The target is a DUF1259 domain-containing protein from Weizmannia acidilactici. Its binding site combines one face of a helix with neighbouring strands and both ends of the chain, and the binder is a 125-residue nanobody. All structures and binding effects described here are computed rather than measured.

Target sequence: MIVSHPFCVVQRLRNINATILGRRTRSTLSLPFALSFENNRNGRTLNLGETVILENEINPFLTALRKRGITVTAVHNHRLFDSPRLMYMHWENVGNPFEFAQNSISTAKEAGLF

Starting nanobody: QVQLVESGGGSVQAGGSLRLSCAASGNISSFFNIGWFRQGPGKEREGVASILSFFDQTYYTDSVKGRFTISQDNAKNTIYLQMNSLKPEDTAMYFCAGTTKLTRDPLNPKKYQYWGRGTQVTVSS

Here is the predicted structure of the unmutated complex.
Amino acid sequence: MIVSHPFCVVQRLRNINATILGRRTRSTLSLPFALSFENNRNGRTLNLGETVILENEINPFLTALRKRGITVTAVHNHRLFDSPRLMYMHWENVGNPFEFAQNSISTAKEAGLF
Amino acid sequence: QVQLVESGGGSVQAGGSLRLSCAASGNISSFFNIGWFRQGPGKEREGVASILSFFDQTYYTDSVKGRFTISQDNAKNTIYLQMNSLKPEDTAMYFCAGTTKLTRDPLNPKKYQYWGRGTQVTVSS
Repeated sequence: MIVSHPFCVVQRLRNINATILGRRTRSTLSLPFALSFENNRNGRTLNLGETVILENEINPFLTALRKRGITVTAVHNHRLFDSPRLMYMHWENVGNPFEFAQNSISTAKEAGLF
Repeated sequence: QVQLVESGGGSVQAGGSLRLSCAASGNISSFFNIGWFRQGPGKEREGVASILSFFDQTYYTDSVKGRFTISQDNAKNTIYLQMNSLKPEDTAMYFCAGTTKLTRDPLNPKKYQYWGRGTQVTVSS
């Protein structure tokens, strides 16, 4: 359920062939695409997005999010010993949670994350 | 446009099982929600089960919980409805439907714009 009290989180893993310390990973800590929704006021929620992202995907995804007026708030790595290099991007807004979810999914597909 | 084609309907005795399939002619990932709906004799169309395809999140009407399972196979561009412990009241025309907009009400047929032609399920006592 995208809107649920006190908060809702939906997530899936990206299909990236990755290792950490030489070991294959499929963890929600390493390969997530996740959205959260909370603090509903009259149909407007605090909406947060997070995804693992490859270096060459960062600018296309960032540009497409910004064209939709969505705030990109962080781009960083989580780990030092991954292969390939795994980066993480965060985006957010306050607004209709279904619109944010639909835009996040559509933008991720347009940018080739899925 | 994307076309939805149901199959797997038929006649079965109460307590039996059927598996419905819904094949899409286009890219089924263009839908945010996909679901199964049914219309019994003299009744309004009602939601049975649906899936938020991207996150694999499922929803069921109360009367089918524990008996029916919706699932998807993205490689085959298909969704399924496994119907177990069938009852005479499950007799209906079953429709596959999809929508390109997310909805807070995923079992409401009015939120769906793309519909298959339906497949008949008849459960005899």

Numbering runs sequentially along each chain, without an antibody scheme. At the start, the binder's CDR2 residues Phe54 and Phe55 lie between the target's strands and helix, while Leu52, Gln57 and Tyr59 meet its N-terminus. Ser29 and Phe32 in CDR1 and Leu102 and Arg104 in CDR3 contact the helix.

## Step 1: positions 52 and 104

Combining Leu52Val and Arg104Ile is predicted to hurt binding badly. Beforehand, Leu52 rests on target Ile2 and Arg104 on target Phe98; afterwards, the binder cannot be placed reliably. Both replacements are shorter and branch near the backbone, which may spoil the fit, but their effects cannot be separated. The starting design is kept.

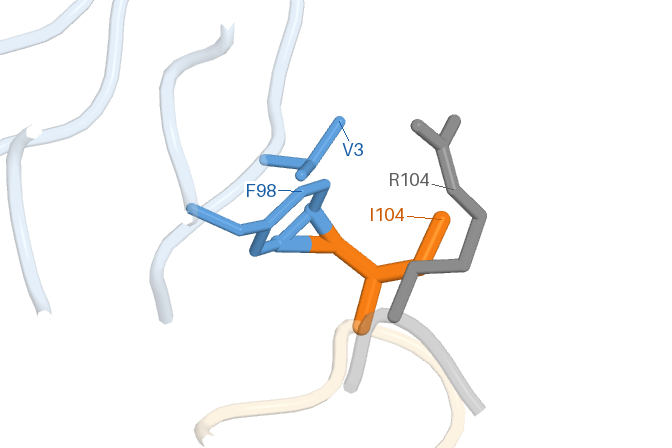
Arg104Ile near target Val3 and Phe98, with the old side chain gray, the new one orange and target residues blue. In every panel, a dashed line is a polar contact in that particular model; the text counts only contacts that most of the models share.

## Step 2: position 101

With Lys101Gly in CDR3, the binder is expected to bind less readily. Position 101 only grazes target Gln102 in either form, but Leu52 and Leu102 both lose contact with target Ile2, and Leu102 also leaves target Phe98. Glycine's flexibility may loosen the loop that positions these contacts. Lys101 stays.

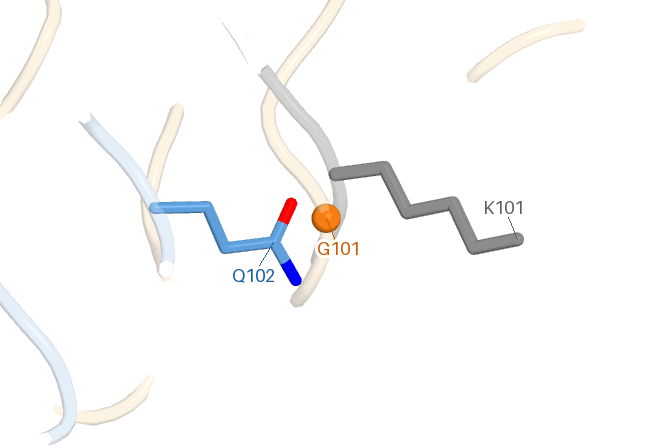
Lys101Gly beside target Gln102.

## Step 3: position 57

The Gln57Ile variant is predicted to bind more tightly than the best design so far. This CDR2 position gives up a hydrogen bond to the backbone of target Met1 and instead packs against target Met1 and Val10. Covering these nonpolar residues apparently outweighs both that bond and the contacts that Leu52 and Leu102 lose with target Ile2. Ile57 is carried forward.

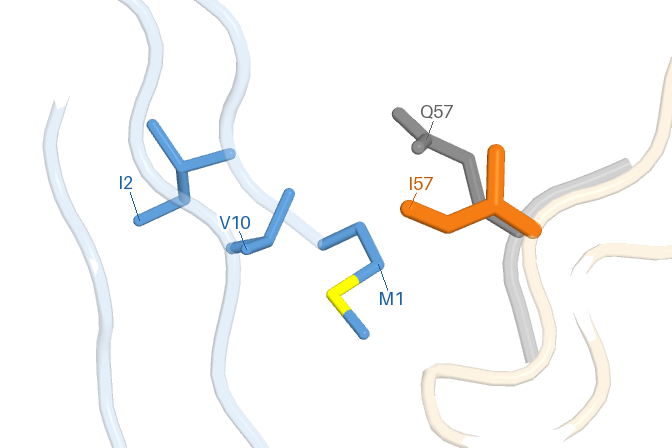
Gln57Ile with target Met1, Ile2 and Val10.

## Step 4: positions 54, 102 and 104

Taken together, Phe54Ala, Leu102Asn and Arg104Lys give much weaker predicted binding and are dropped. Phe54 normally touches target Arg12, Phe33, Ile105, Lys109 and Phe114, while Leu102 and Arg104 share target Phe98. The variant has no dependable binding arrangement. Removing the ring and putting a polar amide against a nonpolar patch are both plausible causes.

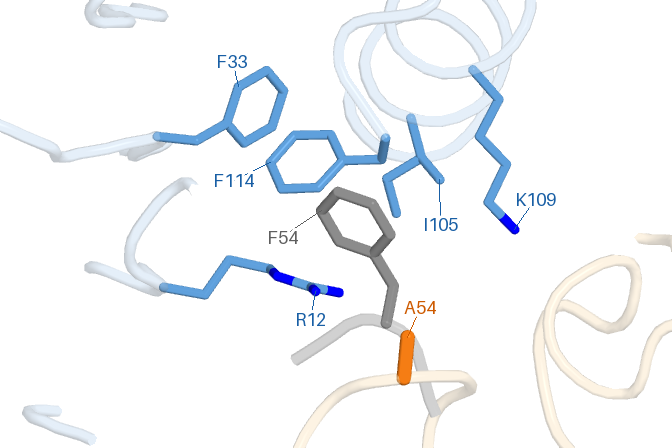
Phe54Ala, with the variant laid onto the earlier pose, among target Arg12, Phe33, Ile105, Lys109 and Phe114.

## Step 5: positions 57 and 104

Ile57Met with Arg104Leu renders the modelled binder far less sticky, and neither is kept. Met57 still reaches target Met1 and Val10, and Leu104 still lies against target Phe98. The only contact lost is between binder Leu102 and target Ala101, which hardly explains so large a drop.

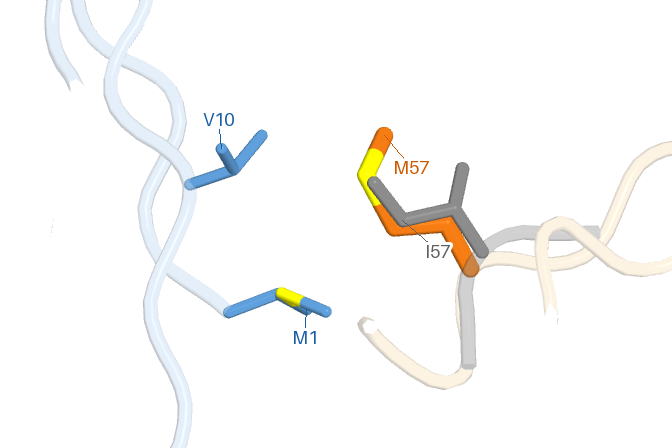
Ile57Met against target Met1 and Val10.

## Step 6: positions 29 and 101

Introducing Ser29Asp and Lys101Arg leaves predicted affinity about the same. Position 29 keeps its backbone hydrogen bond to target Lys109, which needs no particular side chain. Arg101 preserves the positive charge and, like lysine, only brushes target Gln102. The pair is not adopted.

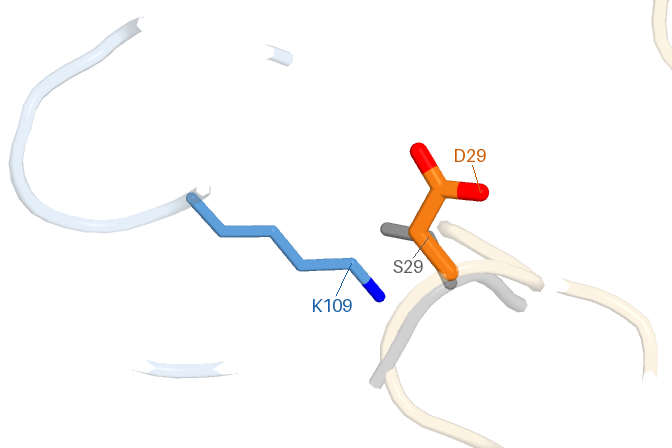
Ser29Asp beside target Lys109.

## Step 7: position 54

Phe54Gln alone is predicted to hurt binding severely. With phenylalanine, this position packs among target Arg12, Phe33, Ile105, Lys109 and Phe114 and makes a backbone hydrogen bond to that arginine. With glutamine, no convincing complex emerges. A flexible polar amide probably cannot replace a broad ring in this largely nonpolar setting, so Phe54 stays.

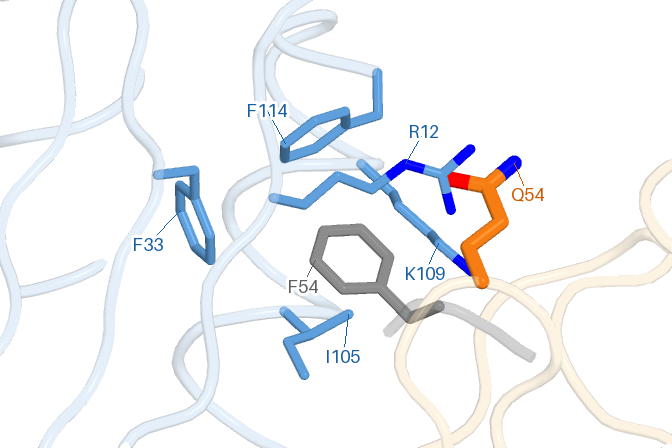
Phe54Gln among target Arg12, Phe33, Ile105, Lys109 and Phe114.

## Step 8: positions 29, 54 and 104

With Ser29Asn, Phe54Tyr and Arg104Lys, the binder is expected to bind far less readily. Its placement becomes too uncertain to follow the earlier contacts, including those of Ser29 with target Lys109 and Arg104 with target Phe98. Tyrosine's hydroxyl may fit poorly near target Phe33, Ile105 and Phe114, though the other substitutions could contribute. All three are discarded.

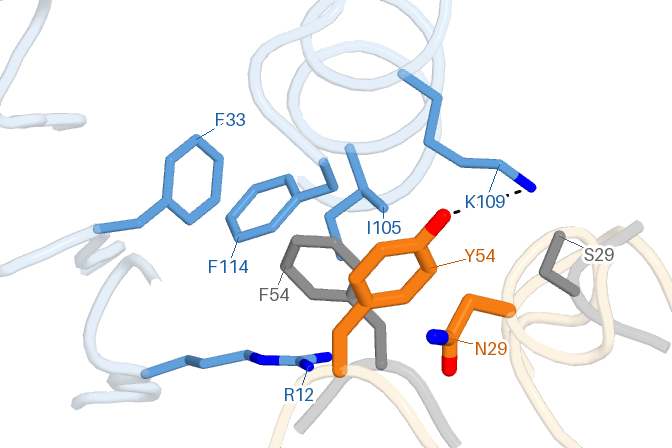
Phe54Tyr and Ser29Asn with target Arg12, Phe33, Ile105, Lys109 and Phe114.

## Step 9: positions 99, 102 and 104

The variant carrying Thr99Ala, Leu102Ile and Arg104Asp in CDR3 is predicted to bind more tightly than the best design so far. Ile102 retains the packing against target Phe98 and Ala101 and the backbone hydrogen bond to target Gln102. Both Ile102 and Lys101 now also pack against that glutamine. Asp104 still touches target Phe98, and position 99 has no lasting contact either way. The loop may sit more snugly on the helix, though no single substitution can be credited. All three are carried forward.

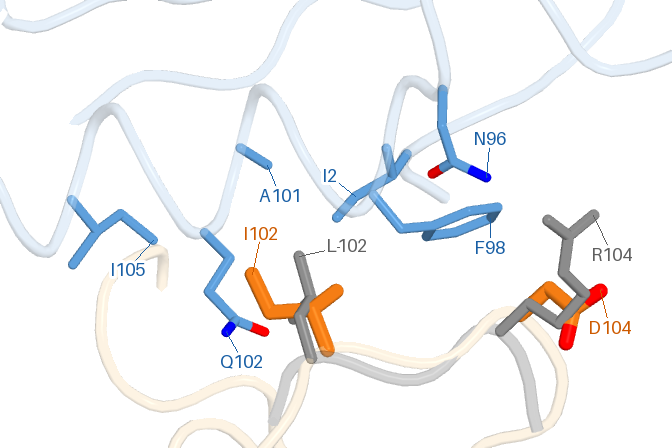
Leu102Ile and Arg104Asp near target Phe98, Ala101 and Gln102.

## Step 10: positions 32 and 104

Taken together, Phe32Leu and Asp104Lys give looser predicted binding and are not kept. In CDR1, Phe32 spans target Gln102 and Ile105, whereas the smaller leucine reaches only the glutamine. Lys104 maintains the contact with target Phe98 but reverses the charge. Either the lost packing or the charge could be responsible.

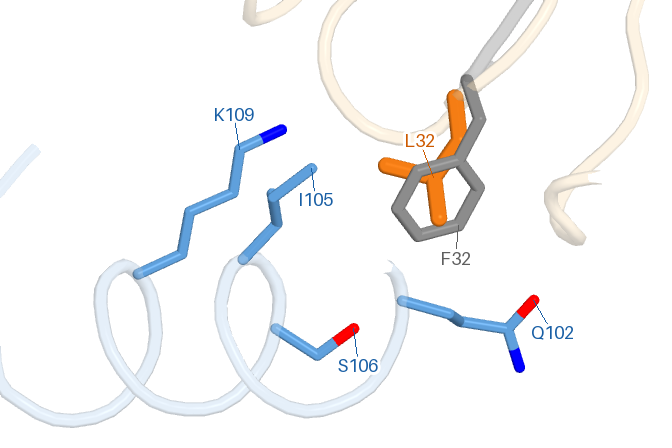
Phe32Leu facing target Gln102, Ile105, Ser106 and Lys109.

## Step 11: positions 29, 32 and 102

Ser29Lys, Phe32Leu and Ile102Val render the modelled binder less sticky. Lys29 and Val102 preserve their predecessors' contacts with the helix, while Leu32 again falls short of target Ile105. That repeated loss suggests the ring matters, although Phe32Leu is not tested alone. The best design so far is unchanged.

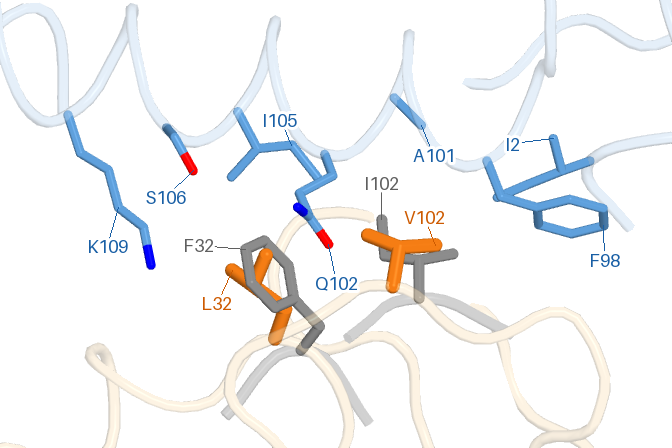
Ile102Val and Phe32Leu along target Phe98, Ala101, Gln102 and Ile105.

## Step 12: positions 32, 55 and 59

Introducing Phe32Leu, Phe55Leu and Tyr59Val sharply lowers predicted affinity. Leu55 holds on to target Val10 and Ile105 but loses the strand residues Gln11, Arg12, Phe33 and Leu35. Leu32 merely skims the helix, and Val59 lacks tyrosine's hydrogen bond to the backbone of target Met1. Shrinking three aromatic residues probably leaves much of the site uncovered, and all three rings stay.

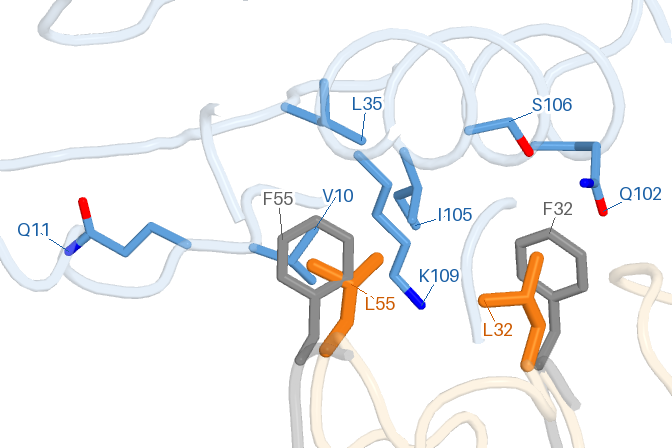
Phe55Leu and Phe32Leu near target Val10, Gln11, Leu35, Gln102 and Ile105.

## Step 13: positions 52, 54 and 101

Combining Leu52Arg, Phe54Trp and Lys101Arg is predicted to hurt binding greatly. Arg52 still meets target Ile2, and Arg101 target Gln102. Trp54 keeps its packing partners but loses the backbone hydrogen bond to target Arg12. Although Tyr59 gains packing with target Met1, Phe55 parts from target Arg12 and Phe33, and Ile57 from target Val10. The bulkier ring, or the new charge at 52, may displace CDR2. None is kept.

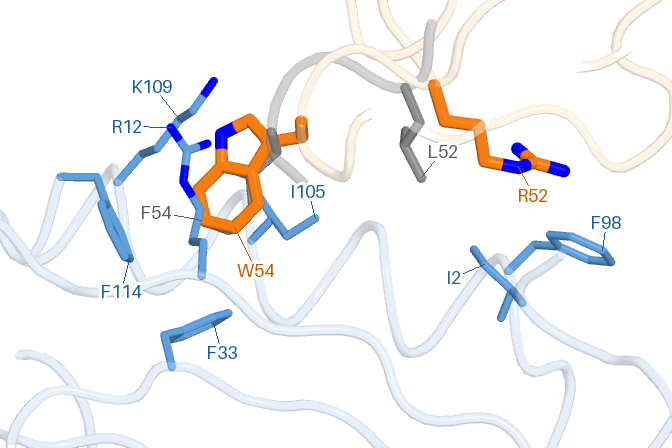
Phe54Trp and Leu52Arg with target Ile2, Arg12, Phe33, Ile105 and Phe114.

## Step 14: positions 33 and 34

With Asn33Tyr and Ile34Met in CDR1, the binder is expected to bind more readily. Neither position touches the target consistently, before or after. Ser29 even loses its backbone hydrogen bond to target Lys109, and Lys101 its packing against target Gln102. The contacts do not explain the gain, which might arise from better support of the loops within the nanobody. Both substitutions are carried forward.

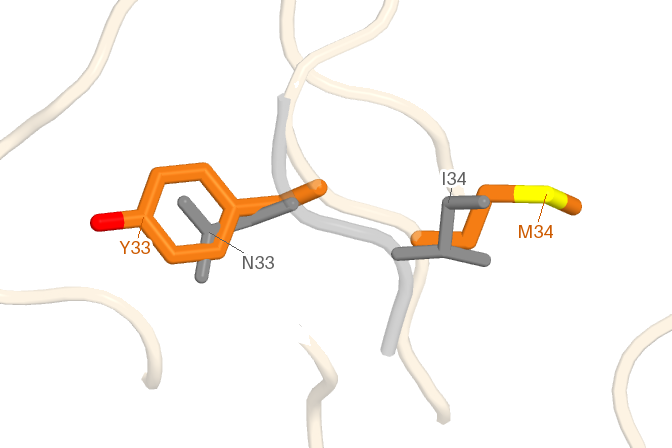
Asn33Tyr and Ile34Met, with no target residue close enough to be drawn.

## Step 15: positions 57 and 102

The variant carrying Ile57Val and Ile102Lys is predicted to bind far less tightly than the best design so far. Val57 keeps target Val10 and adds Met1. Lys102 abandons target Phe98 and Ala101, hydrogen-bonds to target Asn103 and approaches the like charge of target Arg68. Binder Ser29, Tyr59 and Thr103 gain contacts, while Leu52 leaves target Ile2. Lost nonpolar packing and charge repulsion plausibly outweigh the additions, and the pair is dropped.

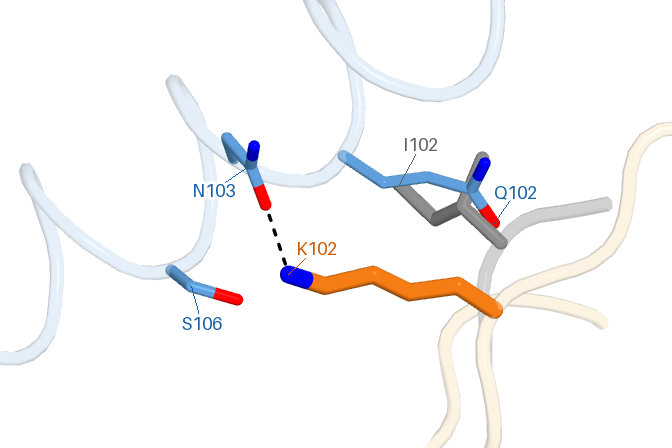
Ile102Lys, with the old binder laid onto the new pose, near target Gln102, Asn103 and Ser106.

## Step 16: positions 29, 52 and 59

Taken together, Ser29Glu, Leu52Val and Tyr59Gly give much weaker predicted binding and are not kept. Glu29 gains a salt bridge with target Arg12 and a backbone hydrogen bond to target Lys109, and Thr100 gains one to target Gln102. However, positions 52 and 59 release target Ile2 and Met1, respectively. The new polar contacts apparently cannot make up for losing hold of the N-terminus.

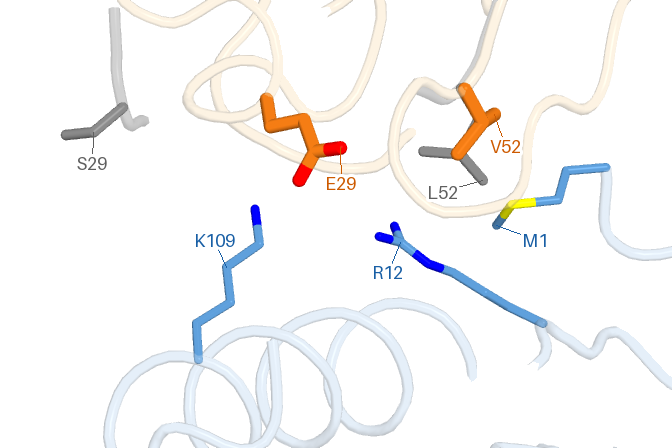
Ser29Glu and Leu52Val, with the old binder laid onto the new pose, near target Met1, Arg12 and Lys109.

## The resulting design

The best design overall comes from step 14 and is predicted to bind far better than the start, with a confidently modelled interface. It carries Asn33Tyr, Ile34Met, Gln57Ile, Thr99Ala, Leu102Ile and Arg104Asp.

Final nanobody: QVQLVESGGGSVQAGGSLRLSCAASGNISSFFYMGWFRQGPGKEREGVASILSFFDITYYTDSVKGRFTISQDNAKNTIYLQMNSLKPEDTAMYFCAGATKITDDPLNPKKYQYWGRGTQVTVSS

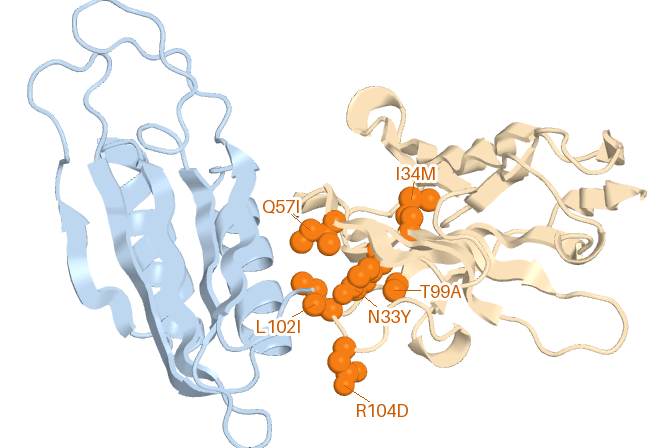
The final complex, with the target pale blue, the binder pale orange and side chains that differ from the start as orange spheres.

## What this target wants

The predictions favor a largely nonpolar interface built around binder Phe54 and Phe55, which bridge the target's strands and helix. The evidence is firmest at 54, where glutamine alone is very costly and combinations containing alanine, tyrosine or tryptophan also fare badly. Beside this core, they favor isoleucine over glutamine at 57, against target Val10, with Leu52 and Tyr59 large enough to reach the target's N-terminus.

Along the helix, the preferred binder has an aromatic ring at 32 and a nonpolar side chain at 102, best as isoleucine accompanied by Ala99 and Asp104. Tyr33 and Met34 are favored as a pair, despite making no steady target contact.

The predictions argue against glycine at 101 and, on the evidence of combined substitutions, against shrinking the contacting rings or placing polar or charged side chains at 52 or 102. Here, added hydrogen bonds or a salt bridge do not appear to compensate for lost nonpolar packing.